Minibinder design against an Enterobacter protein tyrosine phosphatase

The target is a protein tyrosine phosphatase from an unclassified Enterobacter. The site on it combines a helix and loops rich in arginine with a hydrophobic patch of leucine and tryptophan side chains.

Target sequence: MVRSVLVICSGNLCRSPIAERLLRRDCIGLAVDSAGTLEVPAHLADPLAASLCSGSGLTLAGHSPRKLTVEMARQYDLLLAMEPHHISEIVALAPWARGKTLLFGHWSRRRAIPDPWRRGPAFFEHVFGLLEQDAREWALRLNSHE

The starting design is a 65-residue helical minibinder: MDEEEEEEAEEYLEDLRDAYKNYLESGKSEESLSSLKTMFNILFKDYLKDNEEFLKIYKEIIEEE

Computed backbone of the complex, before any changes:
């Protein structure tokens, strides 16, 4: 039974903080955190990500961007990556984790979630919609586990 | 059988095959085994529960315990 999920993107500023909050909302009794494959000089989630979350009744308050470590990869039952290259990066860091690593868009034909960074508000809204759809798909599978 | 459904199942098998290869290459390490069991729990009920390749690997993993 999956009890904990780590969501991974590049910067931990946009996609994974949103996905983290969506999974927490949609999944019952699930511990969810997020991380990035890159070290970034930021202290908060992206302001547009925070705005889109607020529009859906979610908050990114308390989010602090952080880089994925081997210990973090070990601590979670399931790792969800935004793009295929993130899976490669996770496996390079923690080879034993491949079996618990899947794409966030797995249930949508293994769809990559594109990076909205500096792509404008309309594209970011599109990506937010993909995250909502895929988080709901994960909730259907994870909530049905007994 | 819906051709689209068979295509989706085959795509999900790609993750399983990659994870199984990773497990074998690790020398069947306990950490890789634990990871692979998570993938089986996720994939078992929906698209792959009656798939022969899936079930063959599943049976091997259970017998390793």
């Amino acid at each position: 039974m999956v009890r904990s999920v780590l969501v991974i993107c590049s910067g931990n500023l946009c996609r994974s903080p949103i996905a983290e909050r969506l999974l927490r909302r949609d999944c019952i009794g699930l511990a969810v955190d997020s991380a990035g494959t890159l070290e970034v000089p930021a202290h908060l989630a992206d302001p547009l990500a925070a705005s889109l979350c607020s529009g859906s009744g979610l908050t990114l308050a308390g989010h602090s961007p952080r880089k994925l470590t081997v210990e973090m990869a070990r601590q979670y039952d399931l790792l969800l990556a935004m793009e295929p290259h993130h899976i490669s990066e996770i496996v390079a860091l923690a080879p034993w984790a491949r079996g618990k690593t899947l794409l966030f868009g797995h249930w949508s034909r293994r769809r990559a979630i594109p990076d909205p960074w500096r792509r404008g508000p309309a594209f970011f809204e599109h990506v937010f919609g993909l995250l909502e759809q895929d988080a709901r798909e994960w909730a259907l599978r994870l909530n049905s586990h007994e | 059988m819906d051709e689209e459904e068979e295509e989706e199942a085959e795509e999900y098998l790609e993750d399983l095959r990659d994870a199984y290869k990773n497990y074998l290459e690790s020398g069947k390490s306990e950490e890789s085994l634990s990871s692979l069991k998570t993938m089986f729990n996720i994939l078992f009920k929906d698209y792959l529960k009656d798939n022969e390749e899936f079930l063959k690997i599943y049976k091997e993993i259970i017998e390793e315990e």

At the start, the binder's first helix presents acidic side chains to target Arg98, Arg109 and Arg110. Its second helix runs past target Trp96, Gly99 and Lys100 to the patch around Leu102 and Trp107. Below, residues numbered above 65 always belong to the target, and lower numbers belong to the binder unless stated otherwise. All structures and binding outcomes here are computed predictions, not measurements.

1. Tyr12 to Trp, together with Glu64 to Gly, is predicted to boost binding. Tyr12, in the first helix, hydrogen bonds to the backbone of target His106 and lies against His106, Trp107 and Arg110. The tryptophan also hydrogen bonds to His106 and stays against His106 and Trp107, but leaves Arg110, while Glu8 loses touch with Arg109. The broader indole ring may suit these aromatic neighbours. Loop position 64 has no steady contact either way, although the step does not separate the mutations. Both are carried forward.

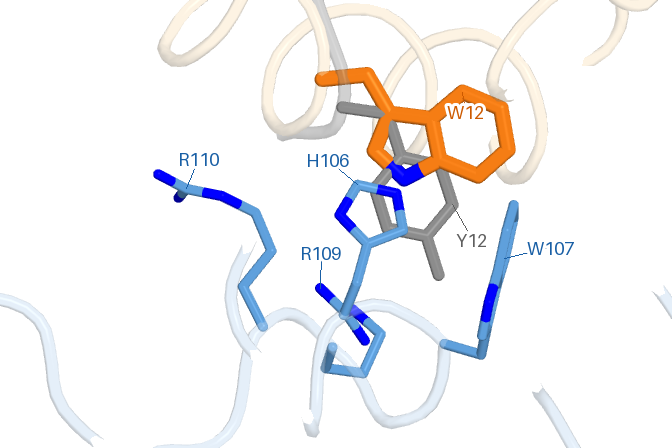
Tyr12 to Trp, with the old side chain in gray, the new one in orange, and target His106, Trp107, Arg109 and Arg110 in blue. These views use one predicted model apiece and draw its polar contacts as dashes; a bond that most other predictions lack is treated as absent in the text.

2. Glu31 to Tyr, Ser32 to Val and Leu36 to His are predicted to be very harmful. In the best design so far, these second-helix residues supply a salt bridge from Glu31 to target Arg74, packing of Glu31 and Ser32 against Trp96, and a glancing contact of Leu36 with Gly99. The variant cannot be placed reliably on the target, so its contacts are unknown. Removing the charge opposite Arg74 is one plausible cost.

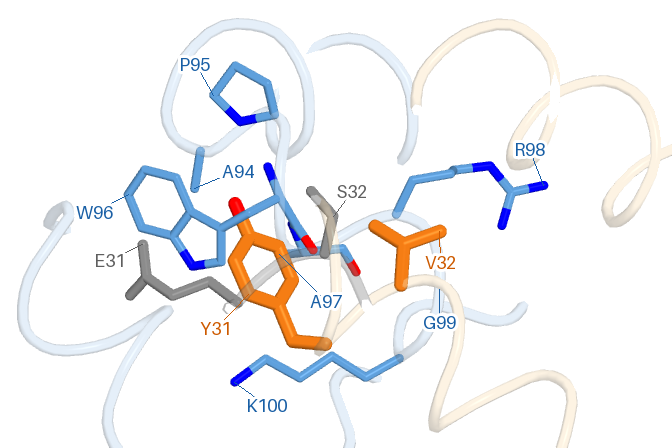
Glu31 to Tyr and Ser32 to Val, overlaid on the earlier design's pose near target Trp96, Gly99 and Lys100.

3. With Glu8 to Ile, Thr38 to Val and Asp46 to Glu, the modelled interface improves. Ile8 rests against target Arg109, where Glu8 has no lasting contact, and Val38 lies against Lys100 as the threonine does. Loop residue Glu46 forms a new salt bridge with Arg141, probably because it reaches one carbon farther than aspartate. Elsewhere, Glu11 gains a backbone hydrogen bond with Arg110 and Lys45 hydrogen bonds to His145, while Ile42 leaves target Val2. No single mutation can take the credit, and all three are carried forward.

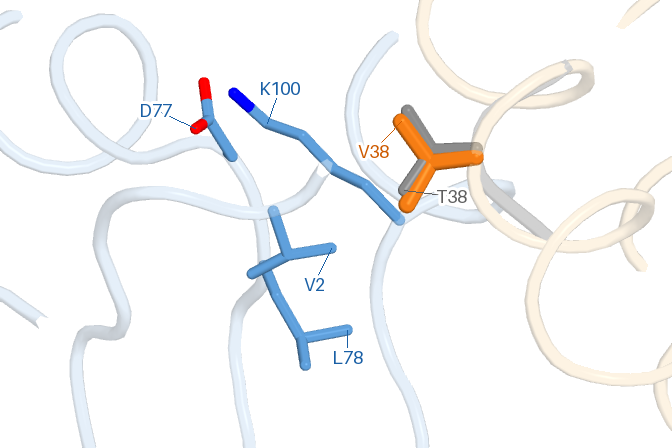
Thr38 to Val beside target Val2, Asp77, Leu78 and Lys100.

4. Asn22 to Val, Ser32 to Thr and Leu36 to His are predicted to diminish binding. Asn22 hydrogen bonds to the backbone of target Pro95. Valine keeps the packing against Arg98 but has no polar group for that bond, which may explain part of the decline. Thr32 still meets Trp96, and His36 only grazes Gly99, as leucine does. The hydrogen bond from Lys45 to His145 also disappears.

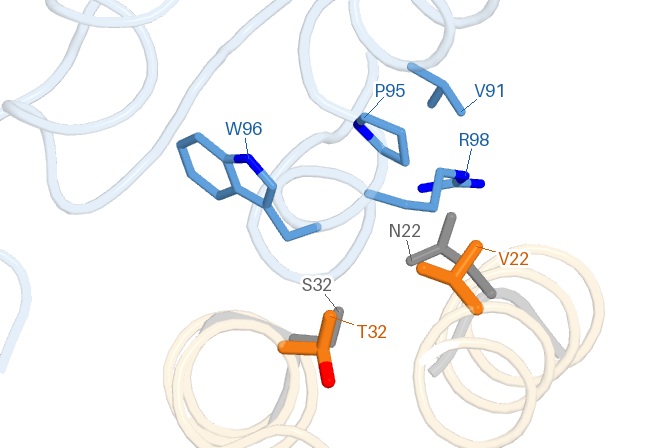
Asn22 to Val and Ser32 to Thr, with target Val91, Pro95, Trp96 and Arg98.

5. When Ser35 to Asn is paired with Leu36 to His, the modelled interface deteriorates. Asparagine preserves the serine's hydrogen bond to the backbone of target Trp96 and its packing with Gly99 and Lys100, but not the contact with Ala97. His36 again sits at the edge of Gly99, and Lys45 again loses its bond to His145. These small shifts offer no clear explanation.

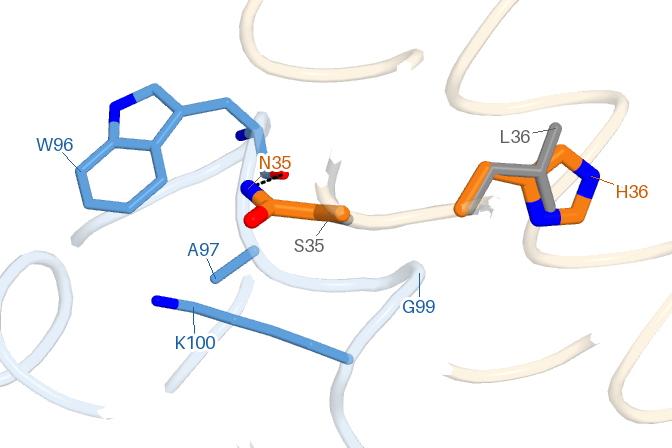
Ser35 to Asn and Leu36 to His near target Trp96, Ala97, Gly99 and Lys100.

6. Ser32 to Thr with Ser35 to Asn is predicted to be harmless, but brings no gain and is not kept. Thr32 stays against target Trp96, and Asn35 keeps the hydrogen bond to that residue's backbone. Modest polar replacements seem acceptable at both positions. This casts suspicion on Leu36 to His in steps 4 and 5, perhaps because leucine better supports the binder's own fold.

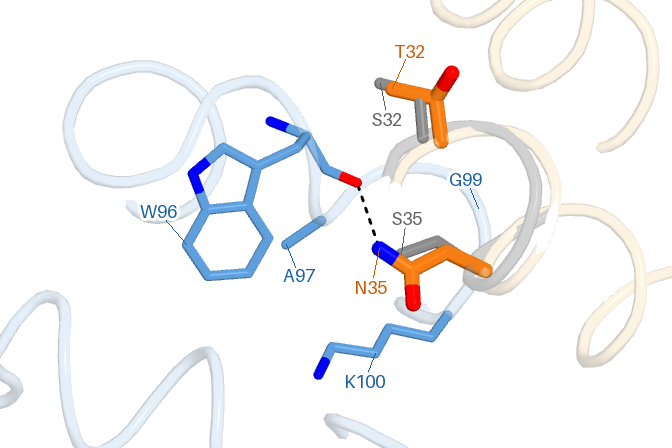
Ser35 to Asn and Ser32 to Thr facing target Trp96, Ala97, Gly99 and Lys100.

7. Glu31 to Asp and Met39 to Glu are predicted to diminish binding sharply. Asp31 retains the salt bridge with target Arg74 and the contact with Trp96. Met39 lies over Gly99 and Leu102, with a backbone hydrogen bond to Gly99. Glutamate keeps that bond and the Leu102 contact, and even adds a salt bridge with Arg98, but loses the packing against Gly99. Burying a charge beside a leucine probably costs more than the new ion pair returns.

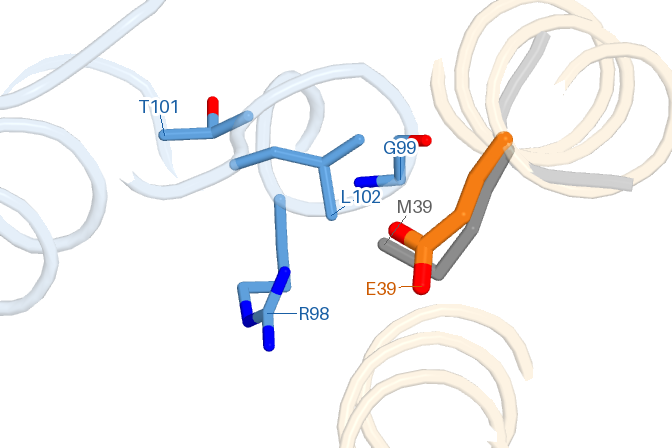
Met39 to Glu among target Arg98, Gly99, Thr101 and Leu102.

8. After Asn22 to Asp and Glu46 to Lys, the modelled interface deteriorates greatly. Asp22 trades the hydrogen bond to target Pro95 for a salt bridge with Arg98, while Asp15 and Asp18 lose theirs to the same arginine. The added acid thus appears to compete for a partner that is already engaged. Lys46 loses the salt bridge with Arg141 and finds no steady replacement, as expected for a positive charge near an arginine.

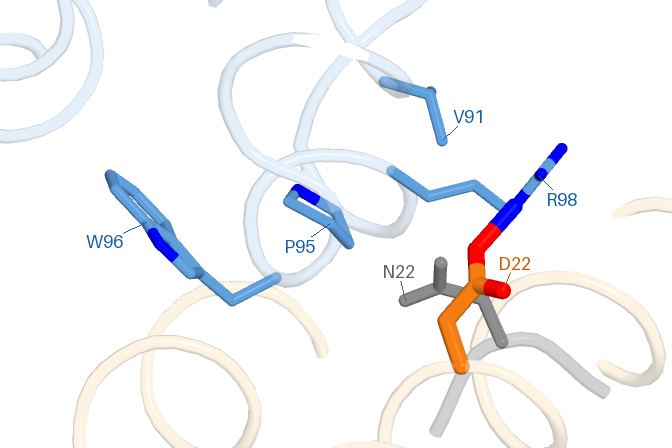
Asn22 to Asp next to target Val91, Pro95, Trp96 and Arg98.

9. The pair Ala19 to Met and Lys45 to Arg is predicted to be very harmful. Arg45 contacts target His145 just as lysine does. Ala19, in the first helix, sits against Arg98, and methionine extends from there to Gly99 and Leu102. Meanwhile Met39 loses its backbone hydrogen bond with Gly99, and Ile42 comes off Leu102. The longer side chain seems to make its contacts by crowding out the second helix.

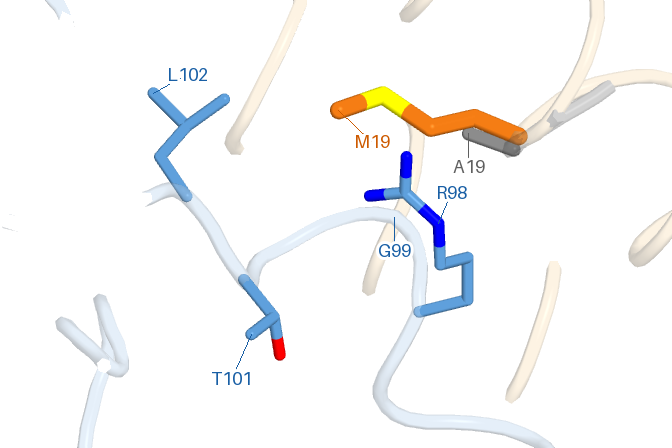
Ala19 to Met with target Arg98, Gly99, Thr101 and Leu102.

10. Ala19 to Tyr, Ser32 to Asn and Leu43 to Asn are predicted to diminish binding severely. The original residues touch target Arg98, Trp96 and His106, respectively, and the variant has no dependable modelled position. A tyrosine ring may not fit in the alanine's space, and asparagine at 43 removes hydrophobic surface, but neither idea can be checked against new contacts.

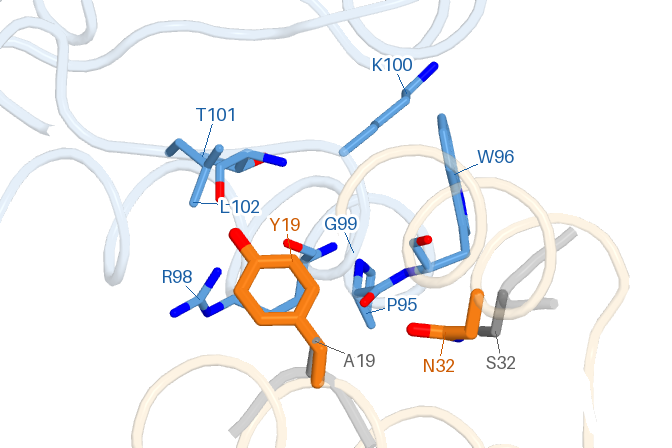
Ala19 to Tyr and Ser32 to Asn, superimposed on the earlier design's pose by target Trp96, Arg98, Gly99 and Leu102.

11. With Leu43 to Pro and Glu46 to Pro, the modelled interface deteriorates markedly. Position 43 moves from target His106 to Arg141, and Pro46 cannot keep the glutamate's salt bridge with that arginine. Farther away, the hydrogen bonds from Trp12 to His106 and from Met39 to Gly99 vanish. Proline lacks the backbone NH that a helix needs, so it may distort the end of the second helix and shift the whole binder.

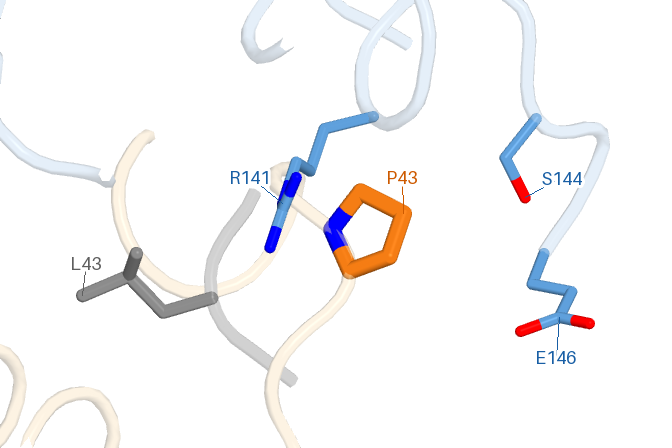
Leu43 to Pro, with the old binder overlaid on the new pose near target Arg141, Ser144 and Glu146.

12. Ala19 to Asp plus Asn41 to Asp is predicted to be highly harmful. Beforehand, Ala19 lies against target Arg98 and Asn41 only brushes His145. Afterwards, the binder's placement is too uncertain to read contacts. An acid next to Arg98 might look attractive, but it would sit in an apparently tight space beside Asp15 and Asp18, where like charges could repel.

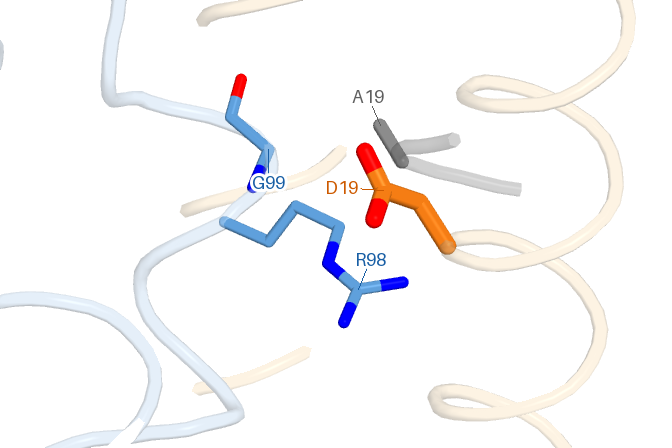
Ala19 to Asp beside target Arg98 and Gly99.

13. Asp15 to Pro, Ala19 to Val and Glu31 to Asp are predicted to diminish binding greatly. Asp15 normally bridges target Arg98 and Arg110 and touches Leu102, with Ala19 against Arg98 and Glu31 paired with Arg74. No trustworthy complex emerges for the variant. Proline removes a central charge and may kink the first helix, while valine adds bulk one turn along.

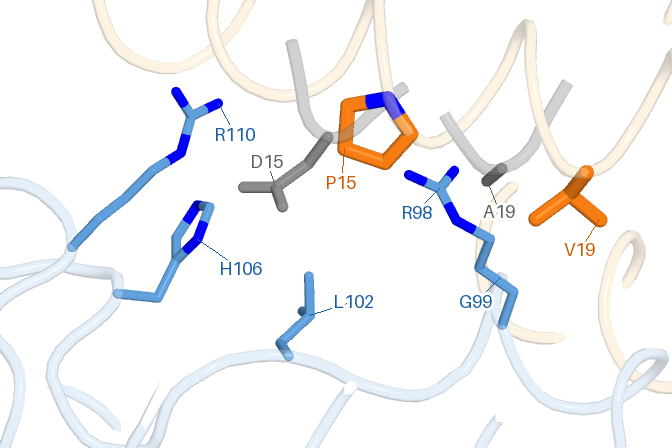
Asp15 to Pro and Ala19 to Val, with target Arg98, Gly99, Leu102, His106 and Arg110.

14. Combining Asp18 to Glu with Ala19 to His is predicted to be very harmful. Both original residues lie against target Arg98, and Asp18 forms a salt bridge with it. The variant's pose is unresolved. Since glutamate preserves the charge, the bulky ring at 19 is the likelier cause, in line with the other replacements there.

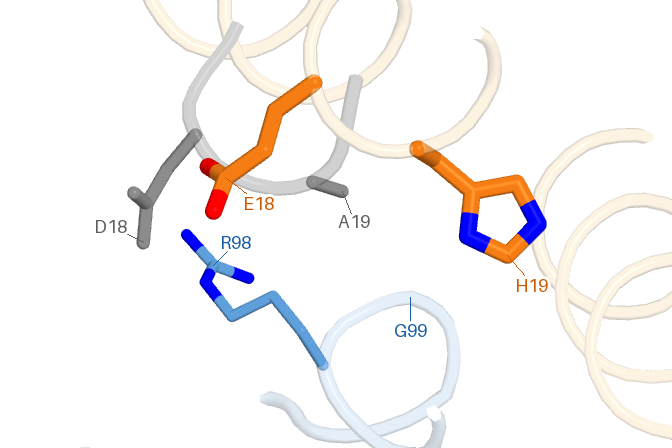
Ala19 to His and Asp18 to Glu near target Arg98 and Gly99.

15. Glu31 to Asp and Ser32 to Asn leave predicted binding essentially unchanged, and are not kept. The shorter acid still reaches target Arg74, and both new residues rest on Trp96 like the old ones. Ser35 loses contact with Ala97 and Met39 with Leu102, at no evident cost. This tolerance suggests that the large declines in steps 7, 10 and 13 come mainly from the other mutations made there.

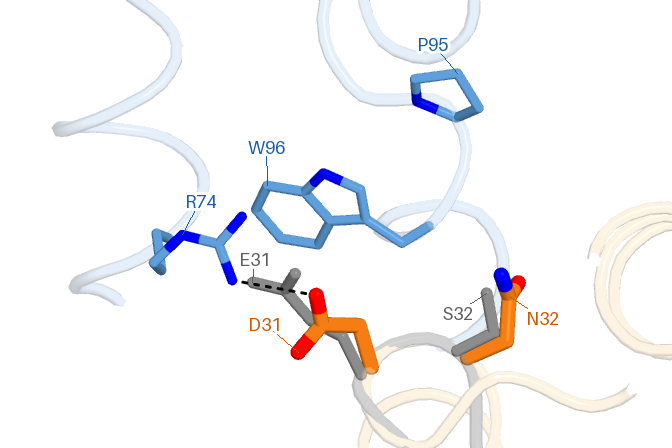
Glu31 to Asp and Ser32 to Asn facing target Arg74, Pro95 and Trp96.

16. With Ala19 to Val and Glu31 to Met, the modelled interface deteriorates sharply. Met31 stays on target Trp96 but has no charge to pair with Arg74. Val19 touches Gly99 as well as Arg98, and Met39 loses its backbone hydrogen bond with Gly99, as it does with methionine at 19. Asp15 also comes off Leu102. Both crowding and the missing salt bridge may contribute.

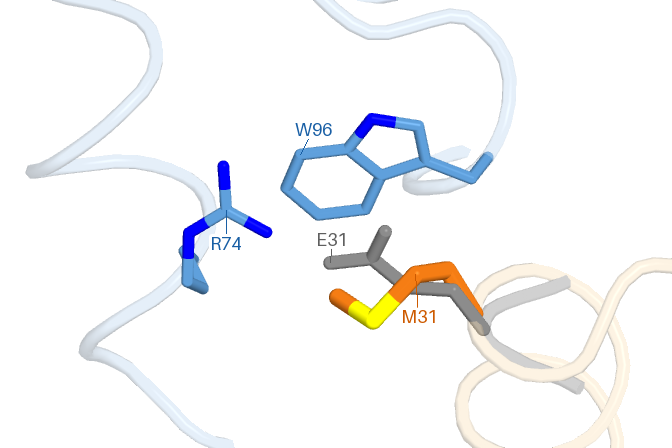
Glu31 to Met beside target Arg74 and Trp96.

17. Ile8 to Ala and Glu14 to Val are predicted to be harmful. Alanine hardly reaches target Arg109, which isoleucine lies against, and Val14 touches Arg110 without the glutamate's salt bridge. Glu11 also loses its backbone hydrogen bond with Arg110. New packing of Glu11 against Arg109 and Trp12 against Arg110 apparently does not make up for these losses.

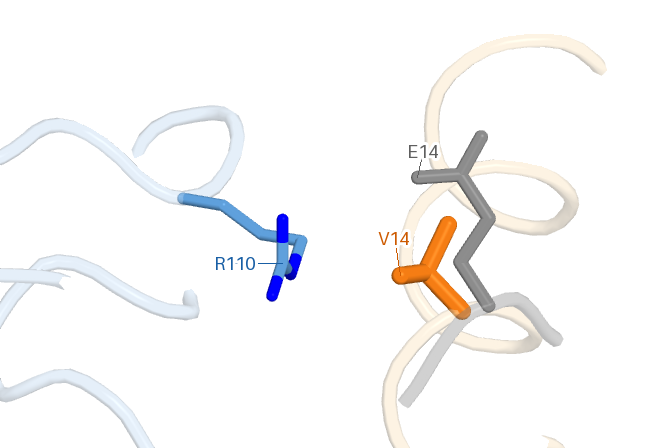
Glu14 to Val next to target Arg110.

The best design overall comes from step 3 and is predicted to bind better than the start, with a confidently modelled interface. It carries Tyr12 to Trp and Glu64 to Gly from step 1, plus Glu8 to Ile, Thr38 to Val and Asp46 to Glu.

Final sequence: MDEEEEEIAEEWLEDLRDAYKNYLESGKSEESLSSLKVMFNILFKEYLKDNEEFLKIYKEIIEGE

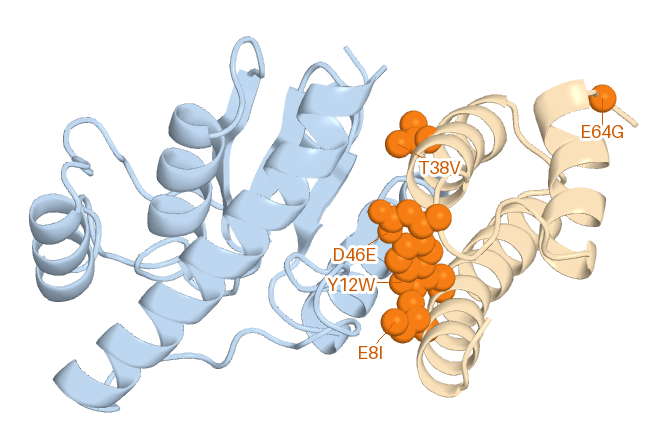
The final complex, with the target in pale blue, the binder in pale orange, and side chains that differ from the start as orange spheres.

Against this target, the predictions favor well-placed acids around a hydrophobic centre. Binder Glu7 and Glu11 pair with target Arg109, Glu14 and Asp15 with Arg110, and Asp15 and Asp18 with Arg98. Either acid at 31 reaches Arg74, whereas at 46 glutamate reaches Arg141 and aspartate does not. The centre calls for nonpolar side chains: Met39 over Gly99 and Leu102, Ile42 among Leu78, Leu102, Trp107 and Trp138, Leu43 on His106, and a large aromatic at 12 against His106 and Trp107. Ile8 and Val38 add packing against Arg109 and Lys100. Neutral polar residues at 22 and 35 hydrogen bond to the target backbone at Pro95 and Trp96, Lys45 bonds to His145, and position 32 accepts serine, threonine or asparagine.

The predictions also favor keeping alanine at 19, since every variant with a larger residue there fares far worse. They weigh against a charge at 39, extra acids around Arg98, histidine at 36, proline in the helices, and loss of the acids at 14, 15, 31 or 46. Each of these preferences is inferred from mutations made in combination. An added contact is not in itself a predicted gain, especially when it displaces an existing salt bridge or backbone hydrogen bond.